# Two Helices Across a Sheet: Questions About a Minibinder and an ImmA/IrrE Family Metallo-endopeptidase

Our target is an ImmA/IrrE family metallo-endopeptidase from Peptostreptococcaceae, and our binder is a 70-residue minibinder.

Target sequence: MTSNIPKLVSSLIKKYNTRDPYVLAECLDIEIIEYNLSTAYGMYKLVNRNKFIFLNSKLDEITKRFVLSHELGHAILHRTSPGFYFKNHTLMKTSIYEIEANTFAAELIISDNEFKEFLNYGYTISQMASYFNVTEDLIKLKLDNL

Starting binder sequence: RRRRRFRRFVRAVREFAEDFPRNRGGPDDDDRRFLEVLVEIFASRYERYKGDPEFRRVYRELLRLYRRLR

Everything here is computed: a structure prediction model supplies the poses, and its interface score, not an assay, decides each outcome.

## Position 8 and its neighbours

Would changing R to Y at position 8, D to W at position 30 and R to Y at position 45 hurt how this binder sticks to the target? Yes, it's predicted to hurt, and the starting design remains the current lead. In helix 1, the binder's R8 forms salt bridges with the target's D29 and E31 and a hydrogen bond with N50; Y8 only packs against E31. In helix 2, W30 gains contacts with the target's M43, K45, G83, F84 and Y85, while Y45 keeps the hydrogen bond to the backbone of E34 that R45 made. A likely reason is the lost positive charge at position 8, beside two acidic residues.

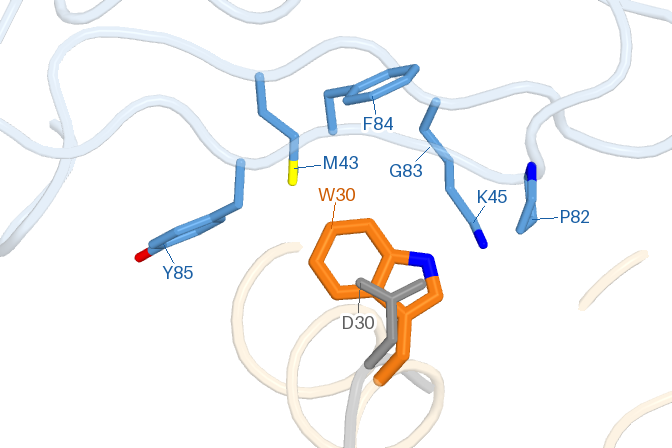
The D to W mutation at binder position 30, with the old side chain in gray, the new one in orange and target residues including M43, K45, F84 and Y85 in blue. Here and below, any dashes link polar atoms that lie close in one sampled model; the discussion ignores those that don't recur across predictions.

Does R to S at position 8, with A to Y at position 12 and V to W at position 37, strengthen how the binder holds onto the target? No, predicted binding gets much weaker, and the lead stands. The model no longer settles on a trustworthy pose, so there are no new contacts to read. What was at stake is clear, though. R8 had its charged partners, A12 in helix 1 sat against the target's V47, N50 and F52, and V37 in helix 2 lay on Y35 and M43. Tyrosine is far bulkier than alanine, so crowding at position 12 is one plausible problem among three mutations.

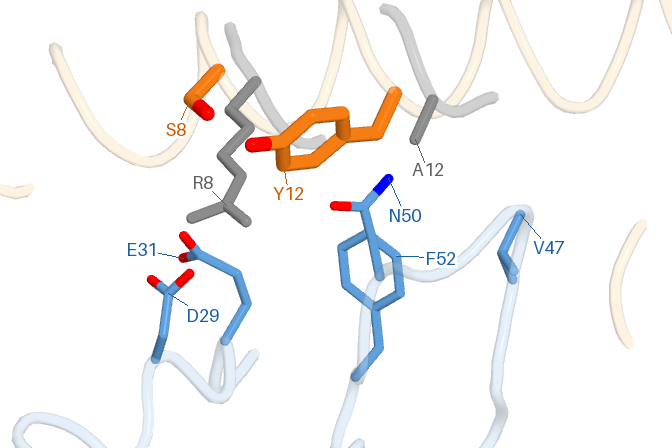
The A to Y mutation at binder position 12 and R to S at position 8, near the target's D29, E31, V47, N50 and F52.

Briefly: R to Y at position 8, F to T at position 9, F to Y at position 34, and binding? Badly impaired, by prediction; the lead is unchanged. Again no reliable pose emerges. Before the change, F9 in helix 1 packs on the target's I33, F52 and F54, and F34 in helix 2 covers M43, K45, V47 and F54. Threonine is smaller and more polar than phenylalanine, so it probably fills that greasy patch poorly, but this mutant can't divide the blame.

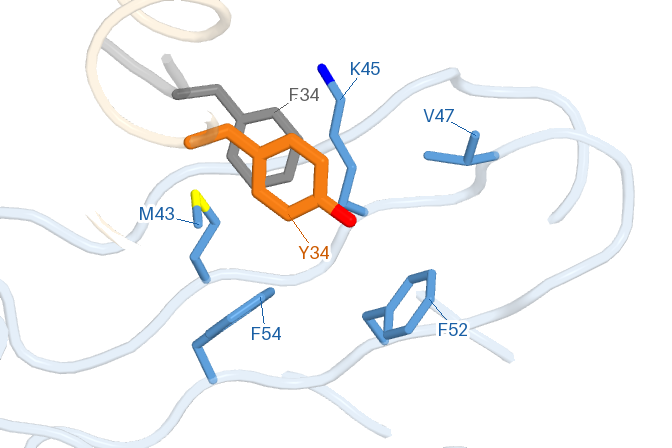
The F to Y mutation at binder position 34, near the target's M43, K45, V47, F52 and F54.

## Along helix 1 and over to helix 2

Is binding to the target diminished in the variant with R to Q at position 1, F to L at position 9 and F to Y at position 16? No; it is predicted to be enhanced, and this mutant becomes the current lead. In helix 1, L9 still packs on the target's F52 and F54, though it lets go of I33. Y16, one face further along the same helix, now packs properly on V47, which F16 only grazed. Position 1 contacts nothing before or after, and R5 loses its salt bridge with E26 while keeping the one with E31. The firmer contact at position 16 may help, but the three mutations arrive together.

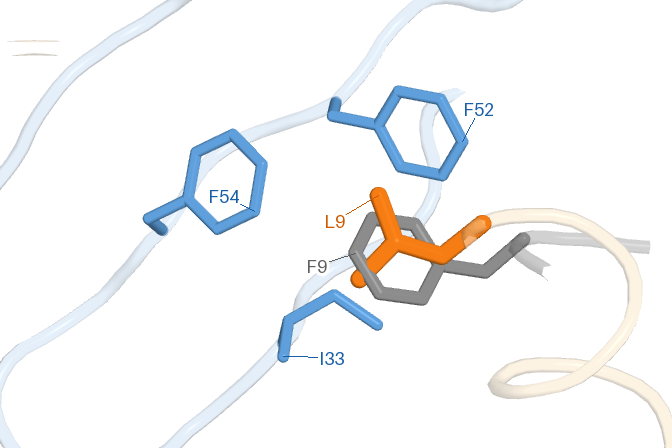
The F to L mutation at binder position 9, near the target's I33, F52 and F54.

Suppose we introduce R to Y at position 5, E to W at position 40 and I to F at position 41. What happens to binding? It is predicted to fall sharply, so the lead holds. No dependable pose survives to show the new contacts. In the lead, R5 in helix 1 pairs with the target's E31; in helix 2, E40 hydrogen-bonds with S38, including its backbone, and I41 packs on Y35 and F54. Y5 cannot offer the positive charge that E31 meets in the lead, which is a reasonable suspicion rather than a verdict.

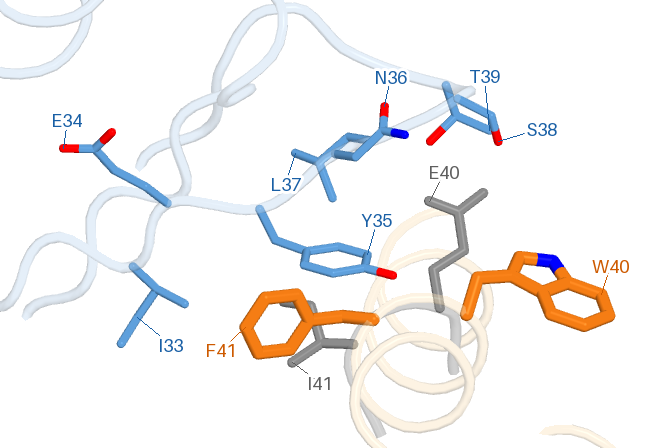
The E to W mutation at binder position 40 and I to F at position 41, laid onto the earlier design's pose, near target residues including I33, Y35, L37 and S38.

## The outer positions: 15, 33, 36 and 40

Would E to D at position 15, R to E at position 33 and E to Y at position 36 hurt the binder's grip? No, likely no real effect, says the prediction, and the lead stays. D15 in helix 1 still packs on the target's N48 but gives up the hydrogen bond E15 made there. In helix 2, E33 trades a faint touch on M43 for a faint one on K87, and Y36 just reaches S38, where E36 had no steady contact. These are small changes at the margin, which fits a flat result.

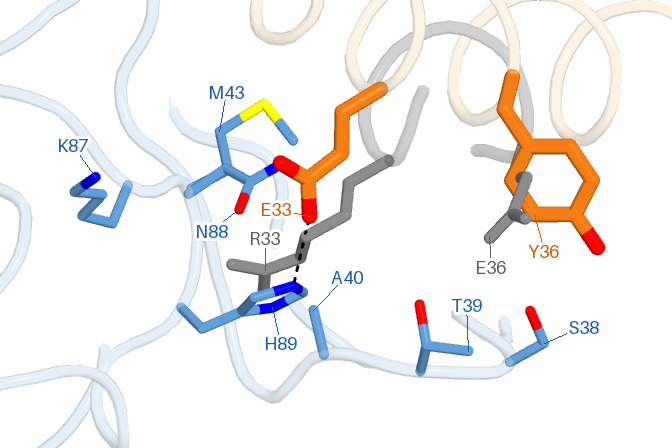
The R to E mutation at binder position 33 and E to Y at position 36, near target residues including S38, T39, M43 and K87.

Does E to V at position 15, with D to E at position 19 and E to L at position 40, strengthen the hold? No, binding is predicted to stay roughly where it was, and the lead is kept. V15 packs on the target's N48 without the hydrogen bond, and E19 loses D19's slight touch on that same residue. L40 gives up both hydrogen bonds to S38 for light contact with Y35 and L37. The polar contacts at positions 15 and 40 therefore look dispensable, unless a hidden gain offsets their loss.

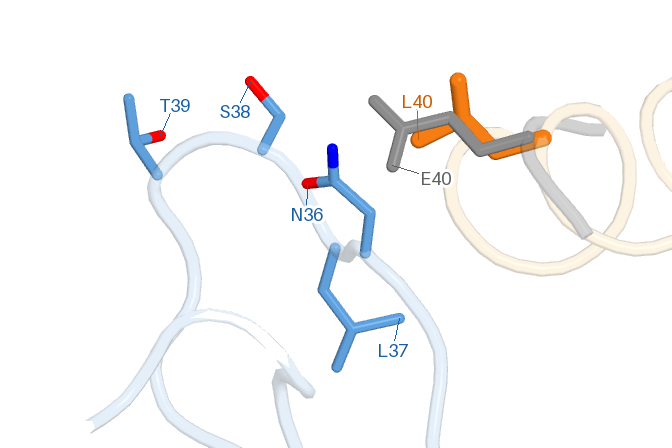
The E to L mutation at binder position 40, near the target's N36, L37, S38 and T39.

Briefly: E to H at position 15, E to F at position 40, S to Y at position 44, and binding? Impaired, according to the model, so the lead doesn't move. Look at the contacts, however, and you might have expected otherwise. H15 still packs on the target's N48, F40 lies across N36, L37 and S38, and Y44 packs on Y35 as S44 did. Elsewhere F6 and I41 gain packing and R45 gains a hydrogen bond with Y35, while R5 loses its packing on E31. The contacts don't explain the drop.

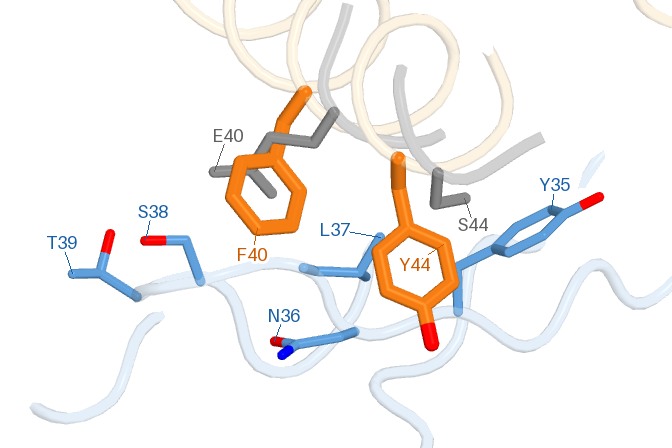
The E to F mutation at binder position 40 and S to Y at position 44, near the target's Y35, N36, L37, S38 and T39.

Is binding diminished in the variant with E to V at position 15, R to N at position 33 and V to T at position 37? No, it is predicted to be undiminished, though not improved, and the lead remains. V15 again packs on the target's N48 without a hydrogen bond. N33 brushes F86 instead of M43, and T37 packs on M43 where V37 had packed on F54. Threonine is close to valine in size, which may be why helix 2 accommodates it.

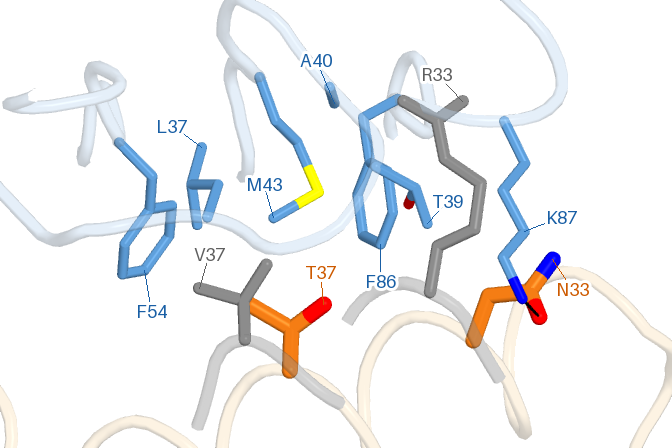
The V to T mutation at binder position 37 and R to N at position 33, near target residues including M43, F54, F86 and K87.

## The middle of helix 2 and the charged edge

Now introduce F to E at position 34, V to Y at position 37 and S to V at position 44. What happens to binding? It is predicted to decrease greatly; the lead stays. The pose is lost, so only the old contacts can guide us. F34 covers the target's M43, K45, V47 and F54, V37 packs on F54, and S44 packs on Y35. Placing a negative charge among mostly greasy neighbours is a likely cost, though K45 is close by and two other mutations are present.

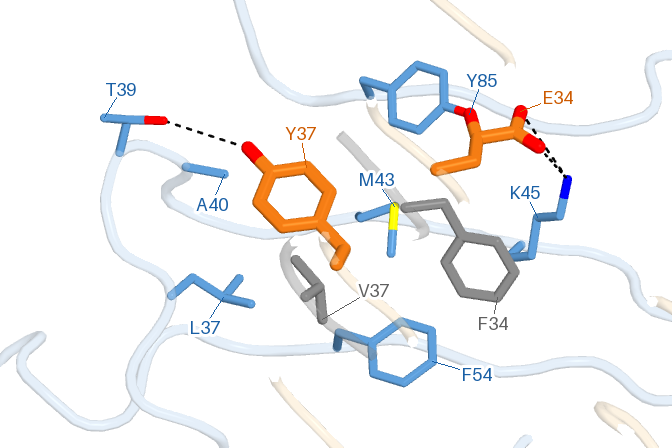
The F to E mutation at binder position 34 and V to Y at position 37, near target residues including L37, M43, K45 and F54.

Would R to K at position 8, E to Q at position 36 and Y to E at position 49 hurt how this binder sticks? No, it should help, and by a large margin in the prediction; this mutant is the new current lead. K8 keeps the salt bridge and packing with the target's E31 but loses the salt bridge with D29. Q36 lightly touches S38 and T39, and position 49, in helix 2, contacts nothing either way. Elsewhere, R2 now packs on Y35, V37 on L37 and L38 on F54, while R5 loses its packing on E31 and S44 its packing on Y35. Lysine retains the positive charge that E31 seems to favor, but the contacts don't show which mutation brings the gain.

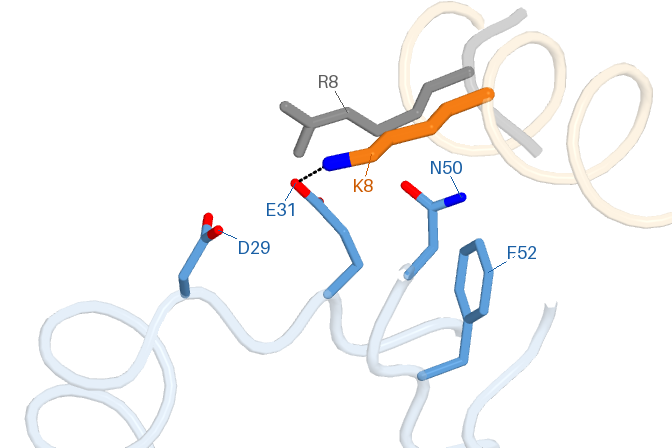
The R to K mutation at binder position 8, near the target's D29, E31, N50 and F52.

Does F to E at position 34, with L to F at position 38 and S to N at position 44, strengthen the hold? No, predicted binding gets far weaker, and the lead is untouched. E34 does find a salt bridge with the target's K45, and it still packs on M43, but contact with V47 and F54 is gone. F38 packs on M43 and F54, and N44 on Y35. The whole pose shifts, with R2 leaving Y35 and K8 no longer packing on E31. One charge pair probably doesn't repay the lost greasy surface.

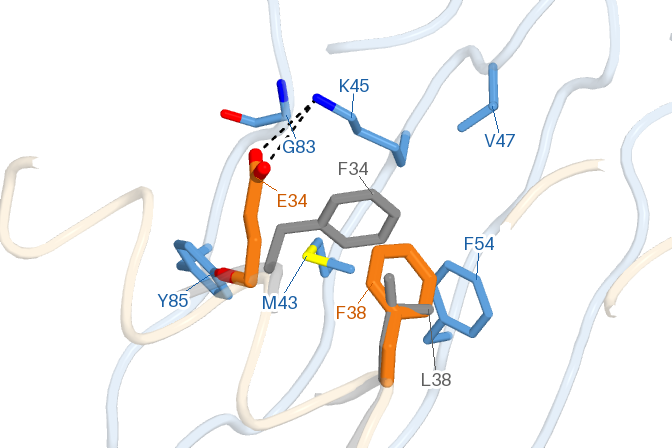
The F to E mutation at binder position 34 and L to F at position 38, near target residues including M43, K45, V47 and F54.

Briefly: F to E at position 34, L to F at position 38, P to R at position 53, and binding? Severely impaired, again by prediction, and the lead carries on. E34 pairs with the target's K45 and packs on M43 and K45, once more without V47 or F54. F38 reaches M43 and F54, and position 53, in helix 3, touches nothing before or after. The same explanation fits, but L to F at position 38 has come along both times, so it shares the suspicion.

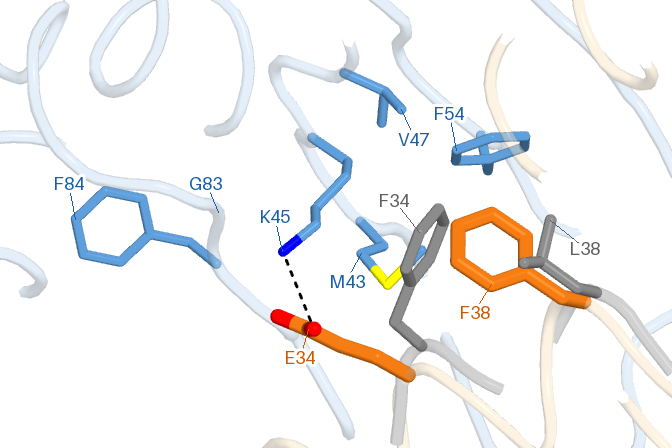
The F to E mutation at binder position 34 and L to F at position 38, near target residues including M43, K45, V47, F54 and F84.

## Both helices against the strands

Is binding diminished in the variant with R to L at position 24, I to V at position 41 and R to M at position 45? No, it is predicted to hold level, and the lead is retained. Position 24, in helix 1, has no steady contact with the target. In helix 2, V41 still packs on the target's Y35 and F54, and M45 on Y35, just as their predecessors did. Valine is only slightly smaller than isoleucine and just as greasy, which fits the lack of change.

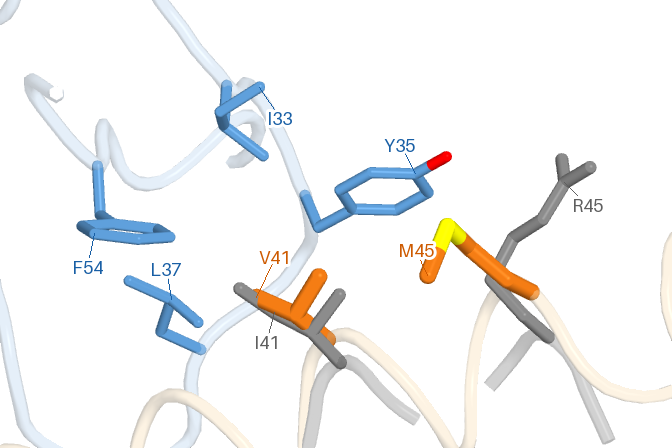
The I to V mutation at binder position 41 and R to M at position 45, near the target's I33, Y35, L37 and F54.

Put in L to V at position 9, R to V at position 24 and Q to H at position 36. What happens to binding? It is predicted to drop steeply, so the lead stays. V9 packs on the target's I33 and F52 but loses F54. V24 contacts nothing, and H36 makes the same light touches on S38 and T39 as Q36. Elsewhere, V37 and L38 both lose F54, and R2 loses its packing on Y35. Valine's shorter side chain may leave F54 less well covered, making position 9 the leading suspect.

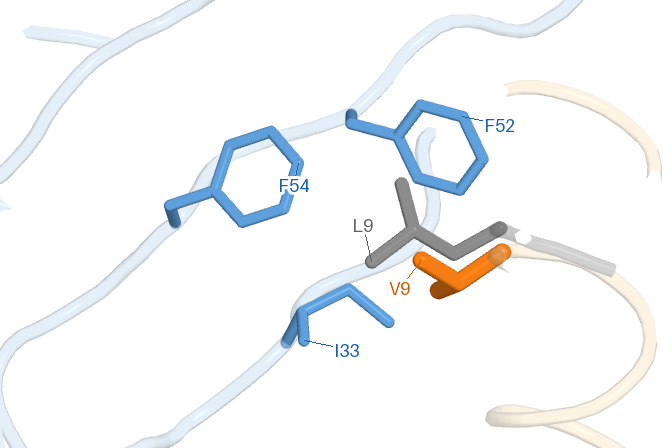
The L to V mutation at binder position 9, near the target's I33, F52 and F54.

Would R to E at position 2, R to Y at position 5 and E to Q at position 40 hurt the binder's grip? Yes, it's predicted to hurt badly, and the lead survives. In helix 1, R2 hydrogen-bonds to the backbone of the target's E34 and packs on Y35; E2 does neither. Y5 only grazes E31, where R5 had a salt bridge. Q40 swaps hydrogen bonds with S38 for light touches on N36, L37 and S38. Losing two positive charges near the target's acidic edge is the likeliest trouble.

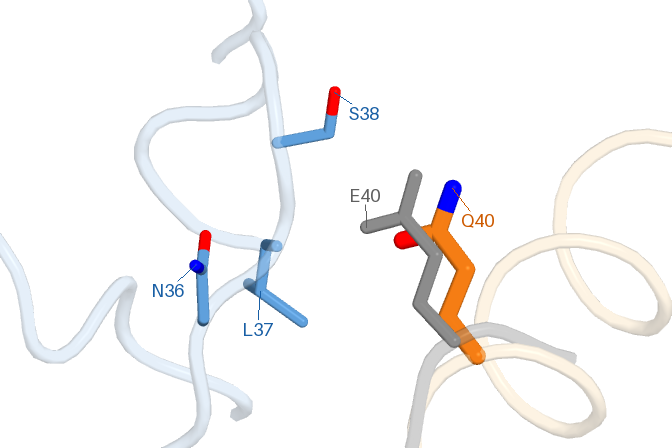
The E to Q mutation at binder position 40, near the target's N36, L37 and S38.

Does R to K at position 5, with F to Y at position 34 and E to T at position 40, strengthen the hold? No, predicted binding becomes much weaker; the lead stands. K5 exchanges the salt bridge with the target's E31 for a hydrogen bond to the backbone of I32. Y34 keeps every contact F34 had, with M43, K45, V47 and F54, and T40 packs on L37 instead of hydrogen-bonding with S38. Tyrosine's added polar group may sit poorly in greasy surroundings, but the lost salt bridge could matter as much.

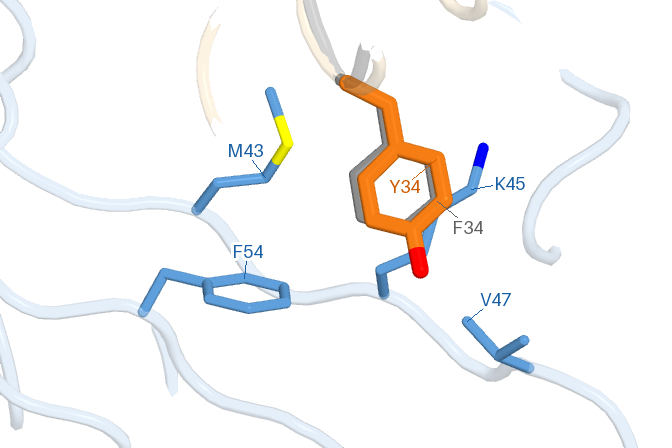
The F to Y mutation at binder position 34, near the target's M43, K45, V47 and F54.

Briefly: L to M at position 9, D to L at position 31, I to F at position 41, and binding? Strongly impaired in the prediction, and the lead is still the lead. M9 keeps L9's contacts with the target's F52 and F54, and position 31, in helix 2, touches nothing either way. F41 packs on I33 and Y35 but loses F54. The pose shifts, and both R2 and R45 stop packing on Y35. Phenylalanine's extra bulk at position 41 may force that movement.

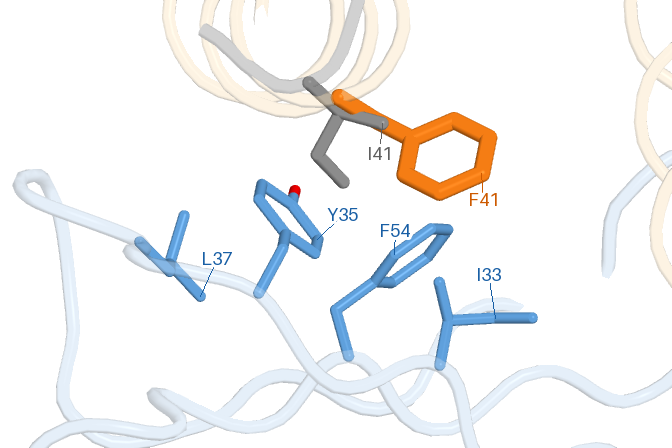
The I to F mutation at binder position 41, near the target's I33, Y35, L37 and F54.

## The whole interface

The best design overall is the mutant that brought in K8, Q36 and E49, on top of the earlier Q1, L9 and Y16. It is predicted to bind far better than the starting design.

Final binder sequence: QRRRRFRKLVRAVREYAEDFPRNRGGPDDDDRRFLQVLVEIFASRYEREKGDPEFRRVYRELLRLYRRLR

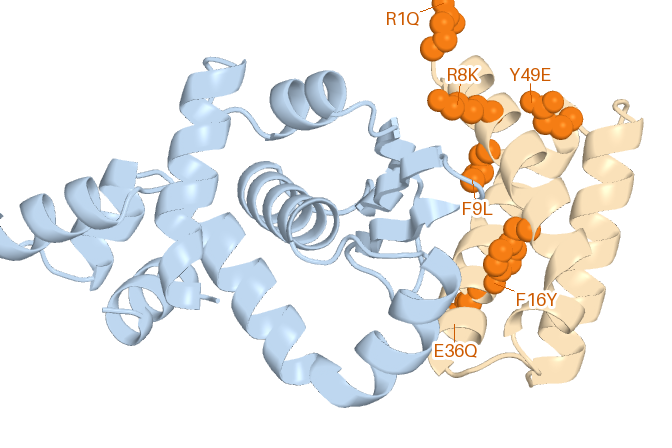
The whole final complex, with the target in pale blue, the binder in pale orange and the side chains that differ from the start as orange spheres.

## What this target wants from a binder

The predictions favor a greasy core flanked by positive charge. At position 34, keep phenylalanine over the target's M43, K45, V47 and F54: every mutant with tyrosine or glutamate there fares far worse, always in company. At position 9, leucine facing F52 and F54 belongs to the best design, while threonine, valine and methionine all appear in large losses. Position 41 wants a compact greasy residue; valine passes, and phenylalanine twice accompanies a collapse. Small A12 and Y16 complete helix 1's contact with V47.

At the acidic edge, favor positive side chains: arginine at positions 2 and 5, and lysine at position 8, where E31 is the main partner. Even lysine at position 5 appears in a poor mutant, so arginine is the safer choice there.

Positions 15, 33 and 36 look forgiving, and position 40 accepts leucine in one mutant, though bulky aromatics there come with losses. Avoid negative charge at position 34 and loss of positive charge near E31, and don't count contacts alone: some mutants gain them and are still predicted to bind less well. Since mutations came in threes, these are leanings to test one at a time.